Nanobody design against a Parcubacteria ribonuclease P protein component

The site on this ribonuclease P protein component poses a problem of mixed chemistry. Aromatic and aliphatic side chains offer surface to bury, but they lie among arginines and lysines that need water or a polar partner. A nanobody has to cover the first kind while accommodating the second. All structures and outcomes here come from computation rather than measurement.

Target sequence: MLKKTERLNRAAFSTYFASGKRTHGTYLTIITAPAETLLSSVVVGKKVSKKAPTRNSIKRRIYAQLETLAKKVGYTGVVIIIAKPDTAKLSRKDFQKAIEGELGRVIN

Starting nanobody: QVQLVETGGGLVQPGGSLRLSCTASGFTGEIEAMTWYRQAPGKQRELVAVIIIIVDETNYTDSVRGRFTISRDNTKNMVYLQMNSLKPEDTAVYYCNVGGSDSWGQGTQVTVSS

Backbone model:
């Protein structure tokens, strides 16, 4: 079972969200900060989809790709991923490639 | 090019209230969050409150939780900080910011003194 507990608490999330380093892509904004472990959060707002099941599916898929990549390279740090509205327009295959590409710019 | 203008500060007695306002302009793209920070003399700027627009959530540093309320005007790029039950330790210059901007306004001075 993949670990879900590498998530930020509410106060830490707000701090890093406000002040972390931003990398902007077509489909994601990625906020990073130094940390000794991987601490992550994926944000999918209602502008991406008004349907909660759709937002949750996008969130799960991004988490899975992040965990795979972070394990591969041994990445540590805070990673907050904000999905942009256009993520909902991607096919399943194009989604995987686009997210992999944008995460790879930061998680390396 | 981001411009931030803070207003509403002043001198108030302990237990009093103030309402701060912030106007943000000159930004491009979508604002993900708007924040209030404060800086007391001799201290580093600290986060006070954030409104995370894309998920419609607010959060506060522990020392102001229950006393301060951040809000925004949905039709404007304005953010407010309602400050109730003010204490001398709330004395600081208050600044607003849009998520991750390197631009800062002049701030607005809040002084809580009897």
């Amino acid at each position: 079972m993949l670990k879900k507990t590498e998530r930020l608490n509410r106060a830490a999330f707000s701090t890093y969200f406000a002040s972390g380093k931003r990398t902007h892509g077509t489909y994601l904004t990625i906020i990073t900060a130094p940390a000794e472990t991987l601490l992550s959060s994926v944000v999918v707002g209602k502008k991406v989809s008004k349907k909660a099941p759709t937002r949750n599916s996008i969130k799960r898929r991004i988490y899975a790709q992040l965990e795979t990549l972070a394990k591969k390279v041994g990445y540590t740090g805070v990673v907050i991923i904000i999905a942009k509205p256009d993520t909902a327009k991607l096919s399943r295959k194009d989604f995987q490639k686009a997210i992999e590409g944008e995460l790879g710019r930061v998680i390396n | 090019q981001v411009q931030l203008v803070e207003t509403g500060g002043g001198l108030v007695q302990p237990g009093g209230s103030l309402r701060l306002s912030c106007t943000a302009s000159g930004f491009t793209g979508e604002i993900e969050a708007m924040t209030w920070y404060r800086q007391a003399p001799g201290k580093q700027r600290e986060l006070v409150a954030v409104i995370i627009i894309i998920v419609d959530e607010t959060n506060y540093t522990d020392s102001v939780r229950g006393r301060f309320t951040i809000s925004r005007d949905n039709t404007k790029n304005m953010v407010y900080l309602q400050m109730n039950s003010l204490k001398p330790e709330d004395t600081a210059v208050y600044y607003c910011n849009v998520g991750g901007s390197d631009s800062w306004g002049q701030g607005t001075q809040v002084t809580v003194s009897s």

Residues are numbered sequentially along each chain, not by an antibody scheme, and all edits are in the binder. At the start, binder E32, A33, I52 and I54 surround target F17, while E30 and E32 form salt bridges with target K47 and R22. Binder N59 hydrogen-bonds to target S14 and the R10 backbone, and G100 makes a backbone-to-backbone hydrogen bond with target A18.

Round 1. In comparison to the starting design, the binder carrying E32D shows a predicted gain in affinity. The shorter CDR1 acid keeps the salt bridge to target R22 and the packing on F17, and also reaches I82. It may fit this partly nonpolar spot more compactly, although binder V50 leaves target S14 and N59 loses its bond to the R10 backbone. This design becomes the current lead.

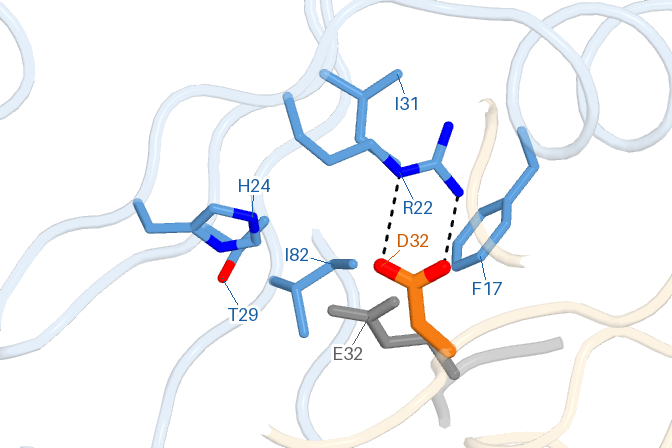
E32D, with the old side chain in gray, the new one in orange, and target residues including F17, R22 and I82 in blue. Here and below, any dashes link polar atoms that lie close in one sampled model; a bond that most other predictions lack is treated as absent in the text.

Round 2. Incorporating A33S is expected to boost affinity. Serine packs on target F17 as alanine does, adding a hydroxyl with little bulk. Binder V50 regains target S14 and N59 packs on R10, while the G99 backbone loses a hydrogen bond to R22. These shifts give no clear cause for the gain. The edit is kept.

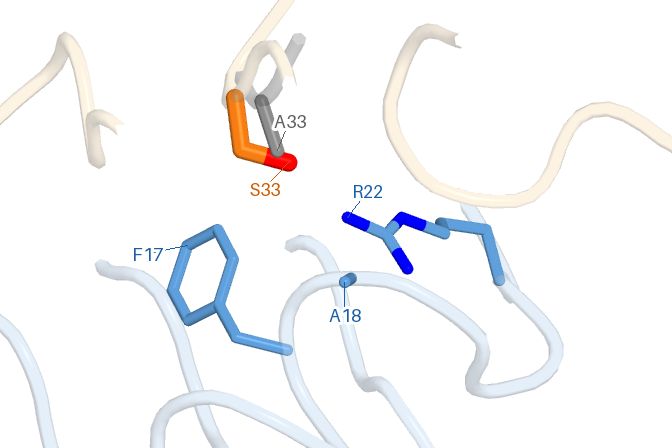
A33S beside target F17, A18 and R22.

Round 3. G99L probably leaves the binder binding much less tightly in the model. The CDR3 glycine only grazes target F17, A18 and R22, and with leucine no reliable complex is predicted. The loop may need glycine's small size or backbone freedom here. G99 stays.

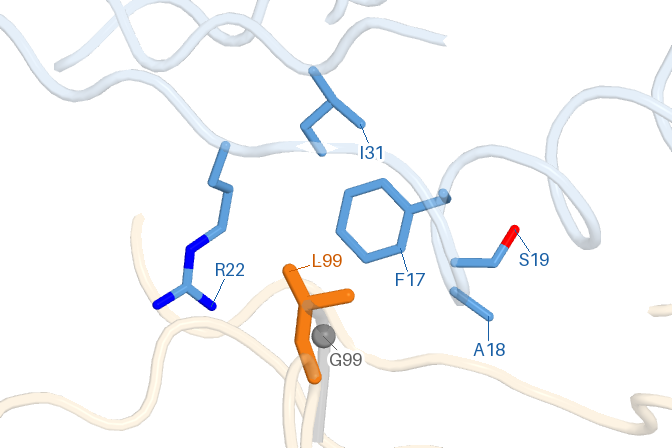
G99L with target F17, A18, S19 and R22.

Round 4. The model says G29Y+I54V strengthens the interface. In CDR1, tyrosine packs on target H24, where glycine has no stable contact. In CDR2, valine only brushes target F17, V43 and I82, all of which isoleucine packs against. The new ring contact is a plausible source of the gain, but neither edit is tested alone. Both enter the current lead.

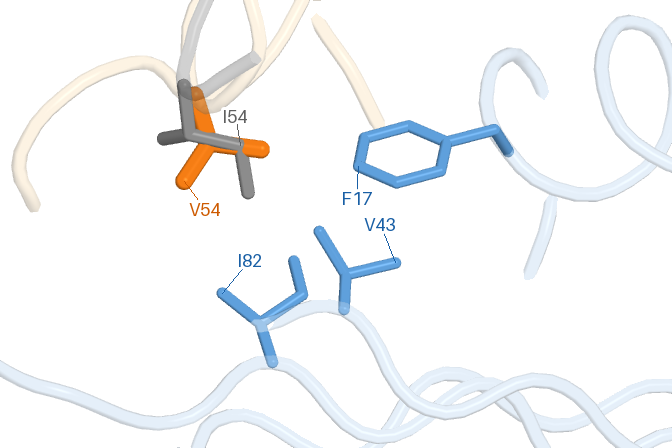
I54V with target F17, V43 and I82.

Round 5. V55I seems to leave predicted affinity intact. Valine in CDR2 skims target V43 and G45, whereas isoleucine packs on F13. Binder S33 gains a hydrogen bond to target R22 and V50 loses S14, so the changes may cancel. V55 is retained.

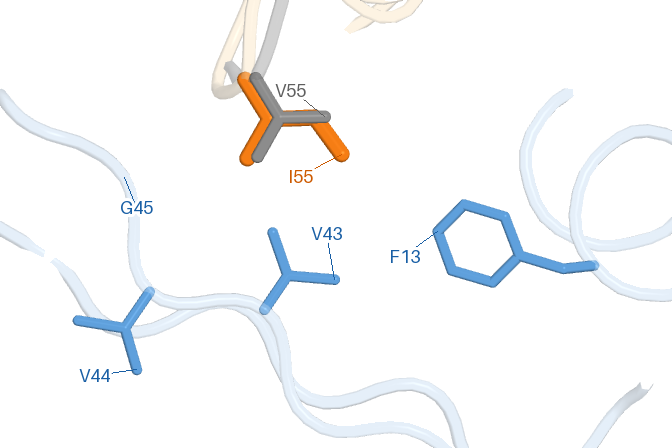
V55I near target F13, V43 and G45.

Round 6. Predicted consequence of M34W: preserved binding. Neither side chain makes a lasting contact with the target from this CDR1 position, which may explain the tolerance. Elsewhere, binder V54 picks up target V43 and D32 lets go of I82. The current lead is unchanged.

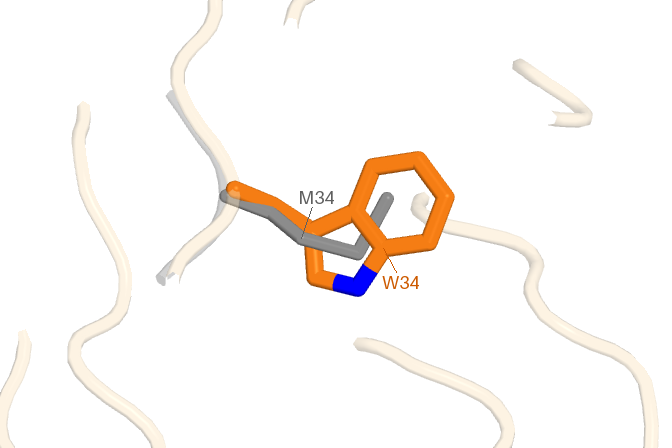
M34W, with no target residue close enough to draw.

Round 7. In comparison to the current lead, the binder carrying S33V+N59L shows a large predicted loss of affinity. V33 still packs on target F17. In CDR2, L59 packs on target R10 and S14 but cannot make asparagine's hydrogen bond to S14. Either that missing bond or a branched side chain crowding F17 could be responsible. Both edits are dropped.

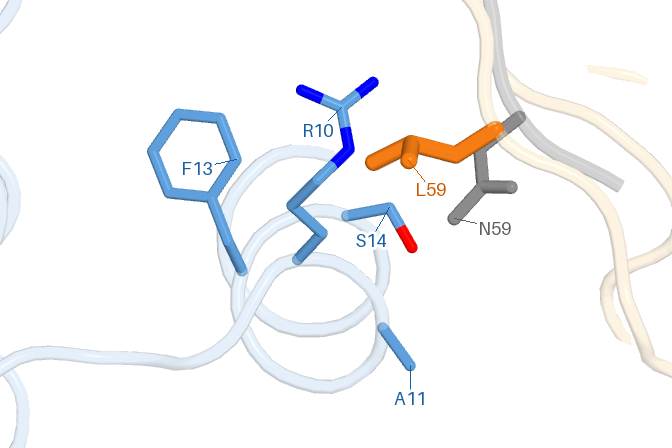
N59L with target R10, F13 and S14.

Round 8. Incorporating S33Y is expected to reduce affinity sharply. Serine sits directly against target F17, and tyrosine yields no trustworthy placement of the binder. Since alanine and serine both fit, a likely reason is lack of room for a ring. S33 stays.

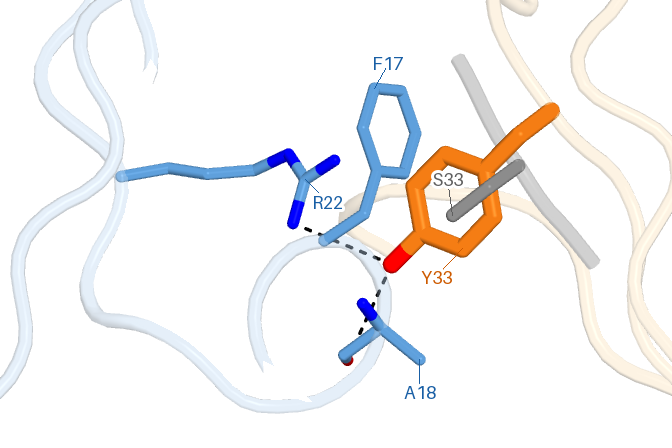
S33Y beside target F17, A18 and R22.

Round 9. D32E+G100V probably leaves the modelled binder binding less tightly. E32 keeps aspartate's contacts and adds packing and a hydrogen bond with target T29, while binder V54 gains F17 and V43. However, V100 in CDR3 loses glycine's backbone bond to target A18. Glutamate already ranks below aspartate in round 1, so both edits may contribute despite the extra contacts. Neither is kept.

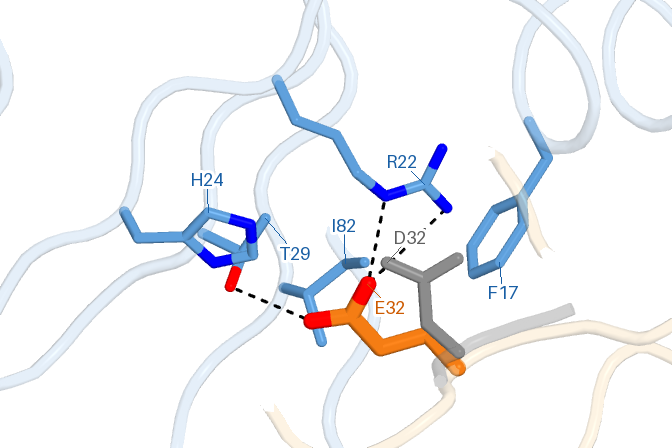
D32E with target F17, R22, T29 and I82.

Round 10. The model says Y29M+N59G greatly weakens the interface. Methionine still packs on target H24, but G59 gives up both the hydrogen bond and the packing with target S14. That loss echoes round 7, though removing the ring at binder position 29 may also cost something. The pair is discarded.

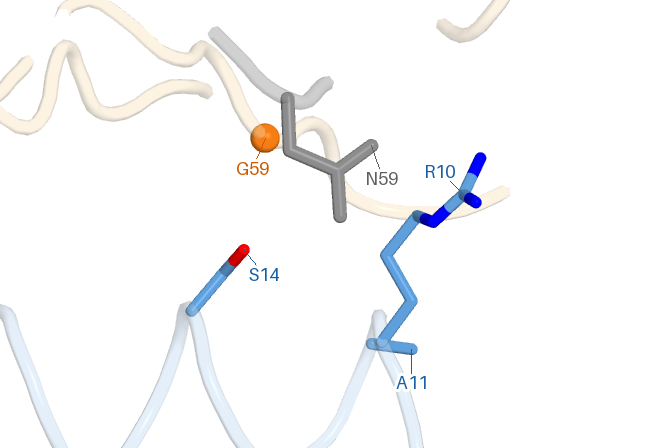
N59G with target R10, A11 and S14.

Round 11. Y29H seems to leave modelled affinity intact. Histidine packs on target H24 as tyrosine does, suggesting that either ring serves and the tyrosine hydroxyl is dispensable. The current lead keeps Y29.

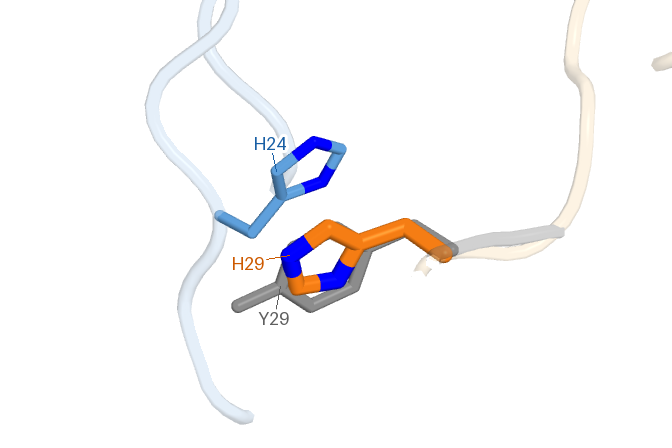
Y29H beside target H24.

Round 12. Predicted consequence of E30G+G100L: severely weakened binding. No dependable complex emerges. The edits remove the CDR1 acid that pairs with target K47 and add bulk where the binder backbone bonds to target A18. Their effects cannot be separated, and neither is carried forward.

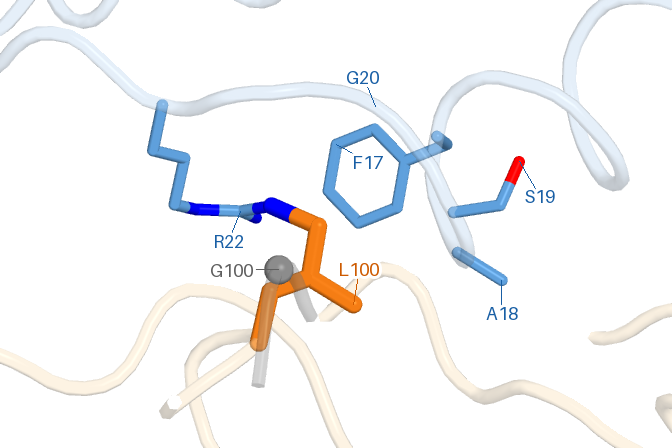
G100L with target F17, A18, S19 and G20.

Round 13. In comparison to the current lead, the binder carrying M34W+E57F shows a predicted gain in affinity. W34 again makes no steady contact. In CDR2, phenylalanine replaces an unengaged glutamate and packs on target R10 and F13, where a ring suits both the flat arginine group and the aromatic neighbor. Binder V55 gains target V43, while the E30 salt bridge to K47 and the packing of N59 on S14 disappear. Because M34W alone is neutral in round 6, E57F likely drives the gain. Both edits join the current lead.

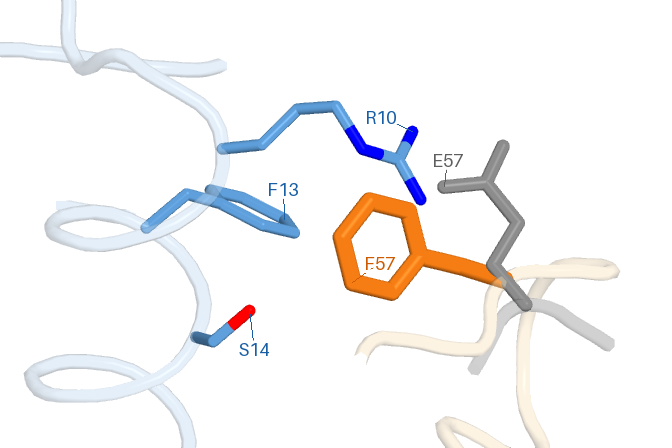
E57F with target R10, F13 and S14.

Round 14. Incorporating V54A+G100W is expected to reduce affinity greatly. Alanine loses valine's packing on target I82, and tryptophan reaches target H24 but forfeits the backbone bond to A18. New contacts from binder N59 to target S14 and from the G99 backbone to R22 evidently do not compensate. Both edits are rejected.

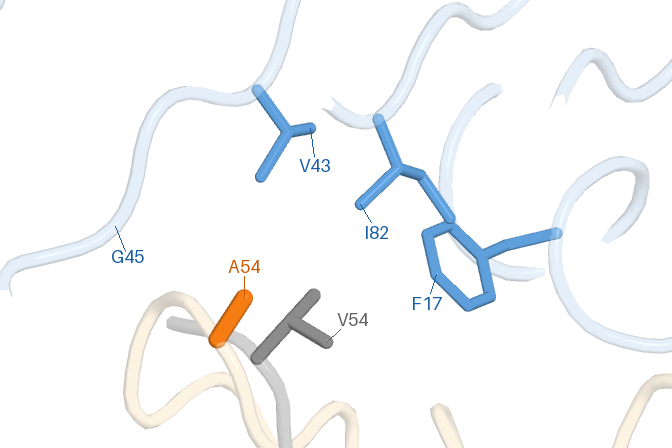
V54A with target F17, V43, G45 and I82.

Round 15. W34M+F57R probably leaves the binder binding less tightly in the model. Position 34 stays out of contact, while arginine loses the ring's packing on target R10 and F13. With neither glutamate nor arginine engaging here, nonpolar ring surface appears to be what this patch rewards. W34 and F57 remain.

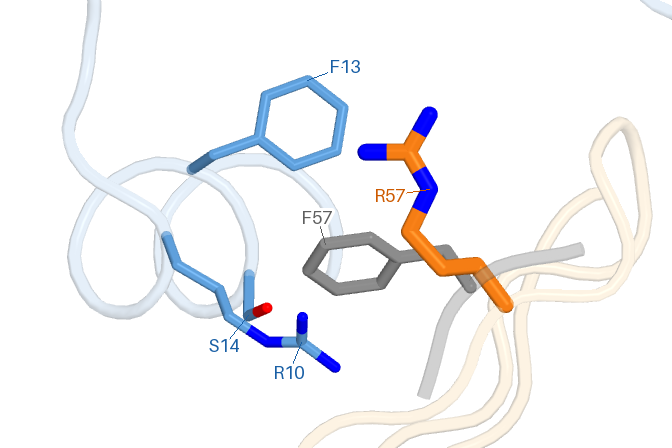
F57R with target R10, F13 and S14.

Round 16. The model says N59T+V98I weakens the interface. Threonine is polar but shorter than asparagine, and it fails to hydrogen-bond to target S14. Binder T58 also loses its backbone bond to target R10. In CDR3, I98 only grazes target A18, as valine does, so the contacts point more toward position 59 without proving it. Neither edit is adopted.

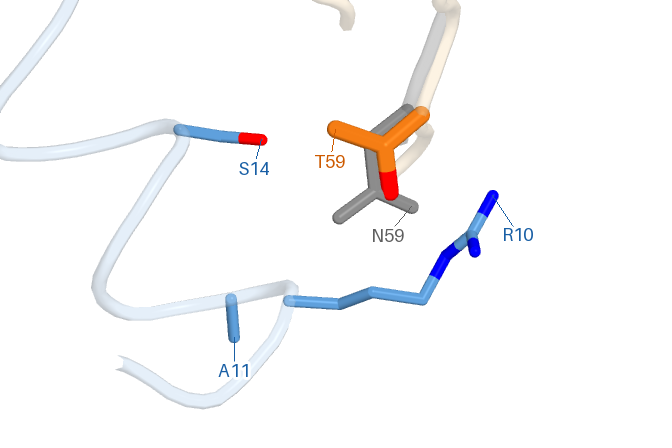
N59T with target R10, A11 and S14.

Round 17. V98I+G99R seems to diminish predicted affinity strongly. I98 has no steady contact, and R99 packs against target R22, bringing two positive charges together. Binder D32 and V54 both lose target I82. Repulsion may contribute, but uncharged leucine also fares badly at position 99, so losing glycine may be the shared problem. The current lead stands.

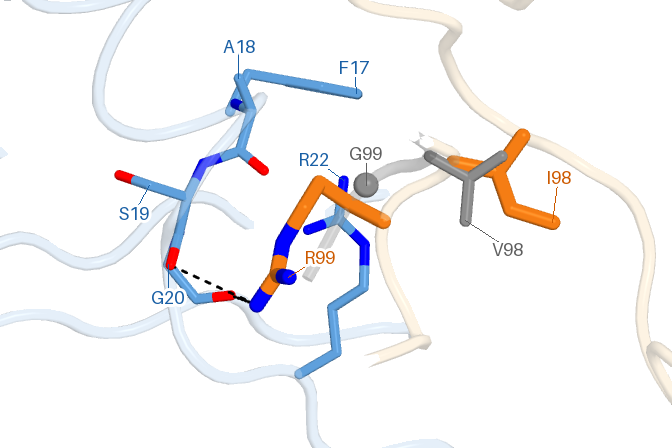
G99R, from the V98I+G99R pair, with target F17, A18 and R22.

The best design is the one from round 13, carrying G29Y+E32D+A33S+M34W+I54V+E57F. It ranks far above the start in predicted binding, and its interface is modelled with confidence.

Final nanobody: QVQLVETGGGLVQPGGSLRLSCTASGFTYEIDSWTWYRQAPGKQRELVAVIIIVVDFTNYTDSVRGRFTISRDNTKNMVYLQMNSLKPEDTAVYYCNVGGSDSWGQGTQVTVSS

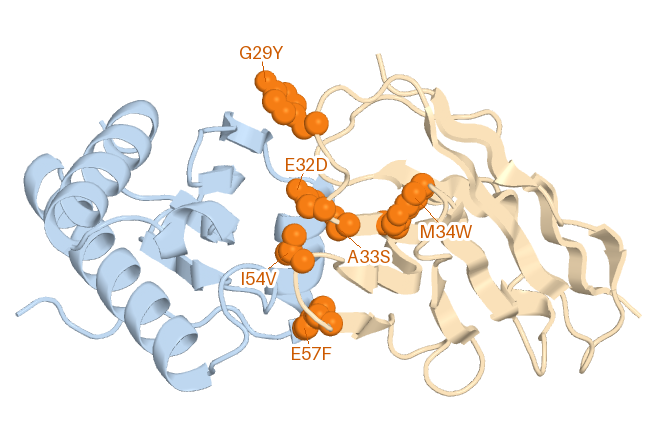
The final complex, with the target in pale blue, the binder in pale orange, and side chains that differ from the start as orange spheres.

The predictions favor a binder that fits closely around target F17. That means a short acid at binder position 32 to pair with target R22, a small residue at 33, preferably serine, and I52 against target F13 and F17. Binder V54 and V55 cover target I82 and V43, while T35 and V50 rest on A18 and S14. Rings suit the flanks: phenylalanine at binder 57 against target R10 and F13, and tyrosine or histidine at 29 against target H24.

The predictions also favor keeping binder N59 for its hydrogen bond to target S14 and G100 for its backbone bond to A18. Every design replacing either does worse, although each also carries a second edit. Position 34 accepts methionine or tryptophan, and the salt bridge to target K47 appears dispensable. The changes to avoid are bulk at binder 33, replacement of the glycines at 99 and 100, and probably positive charge beside target R10 or R22.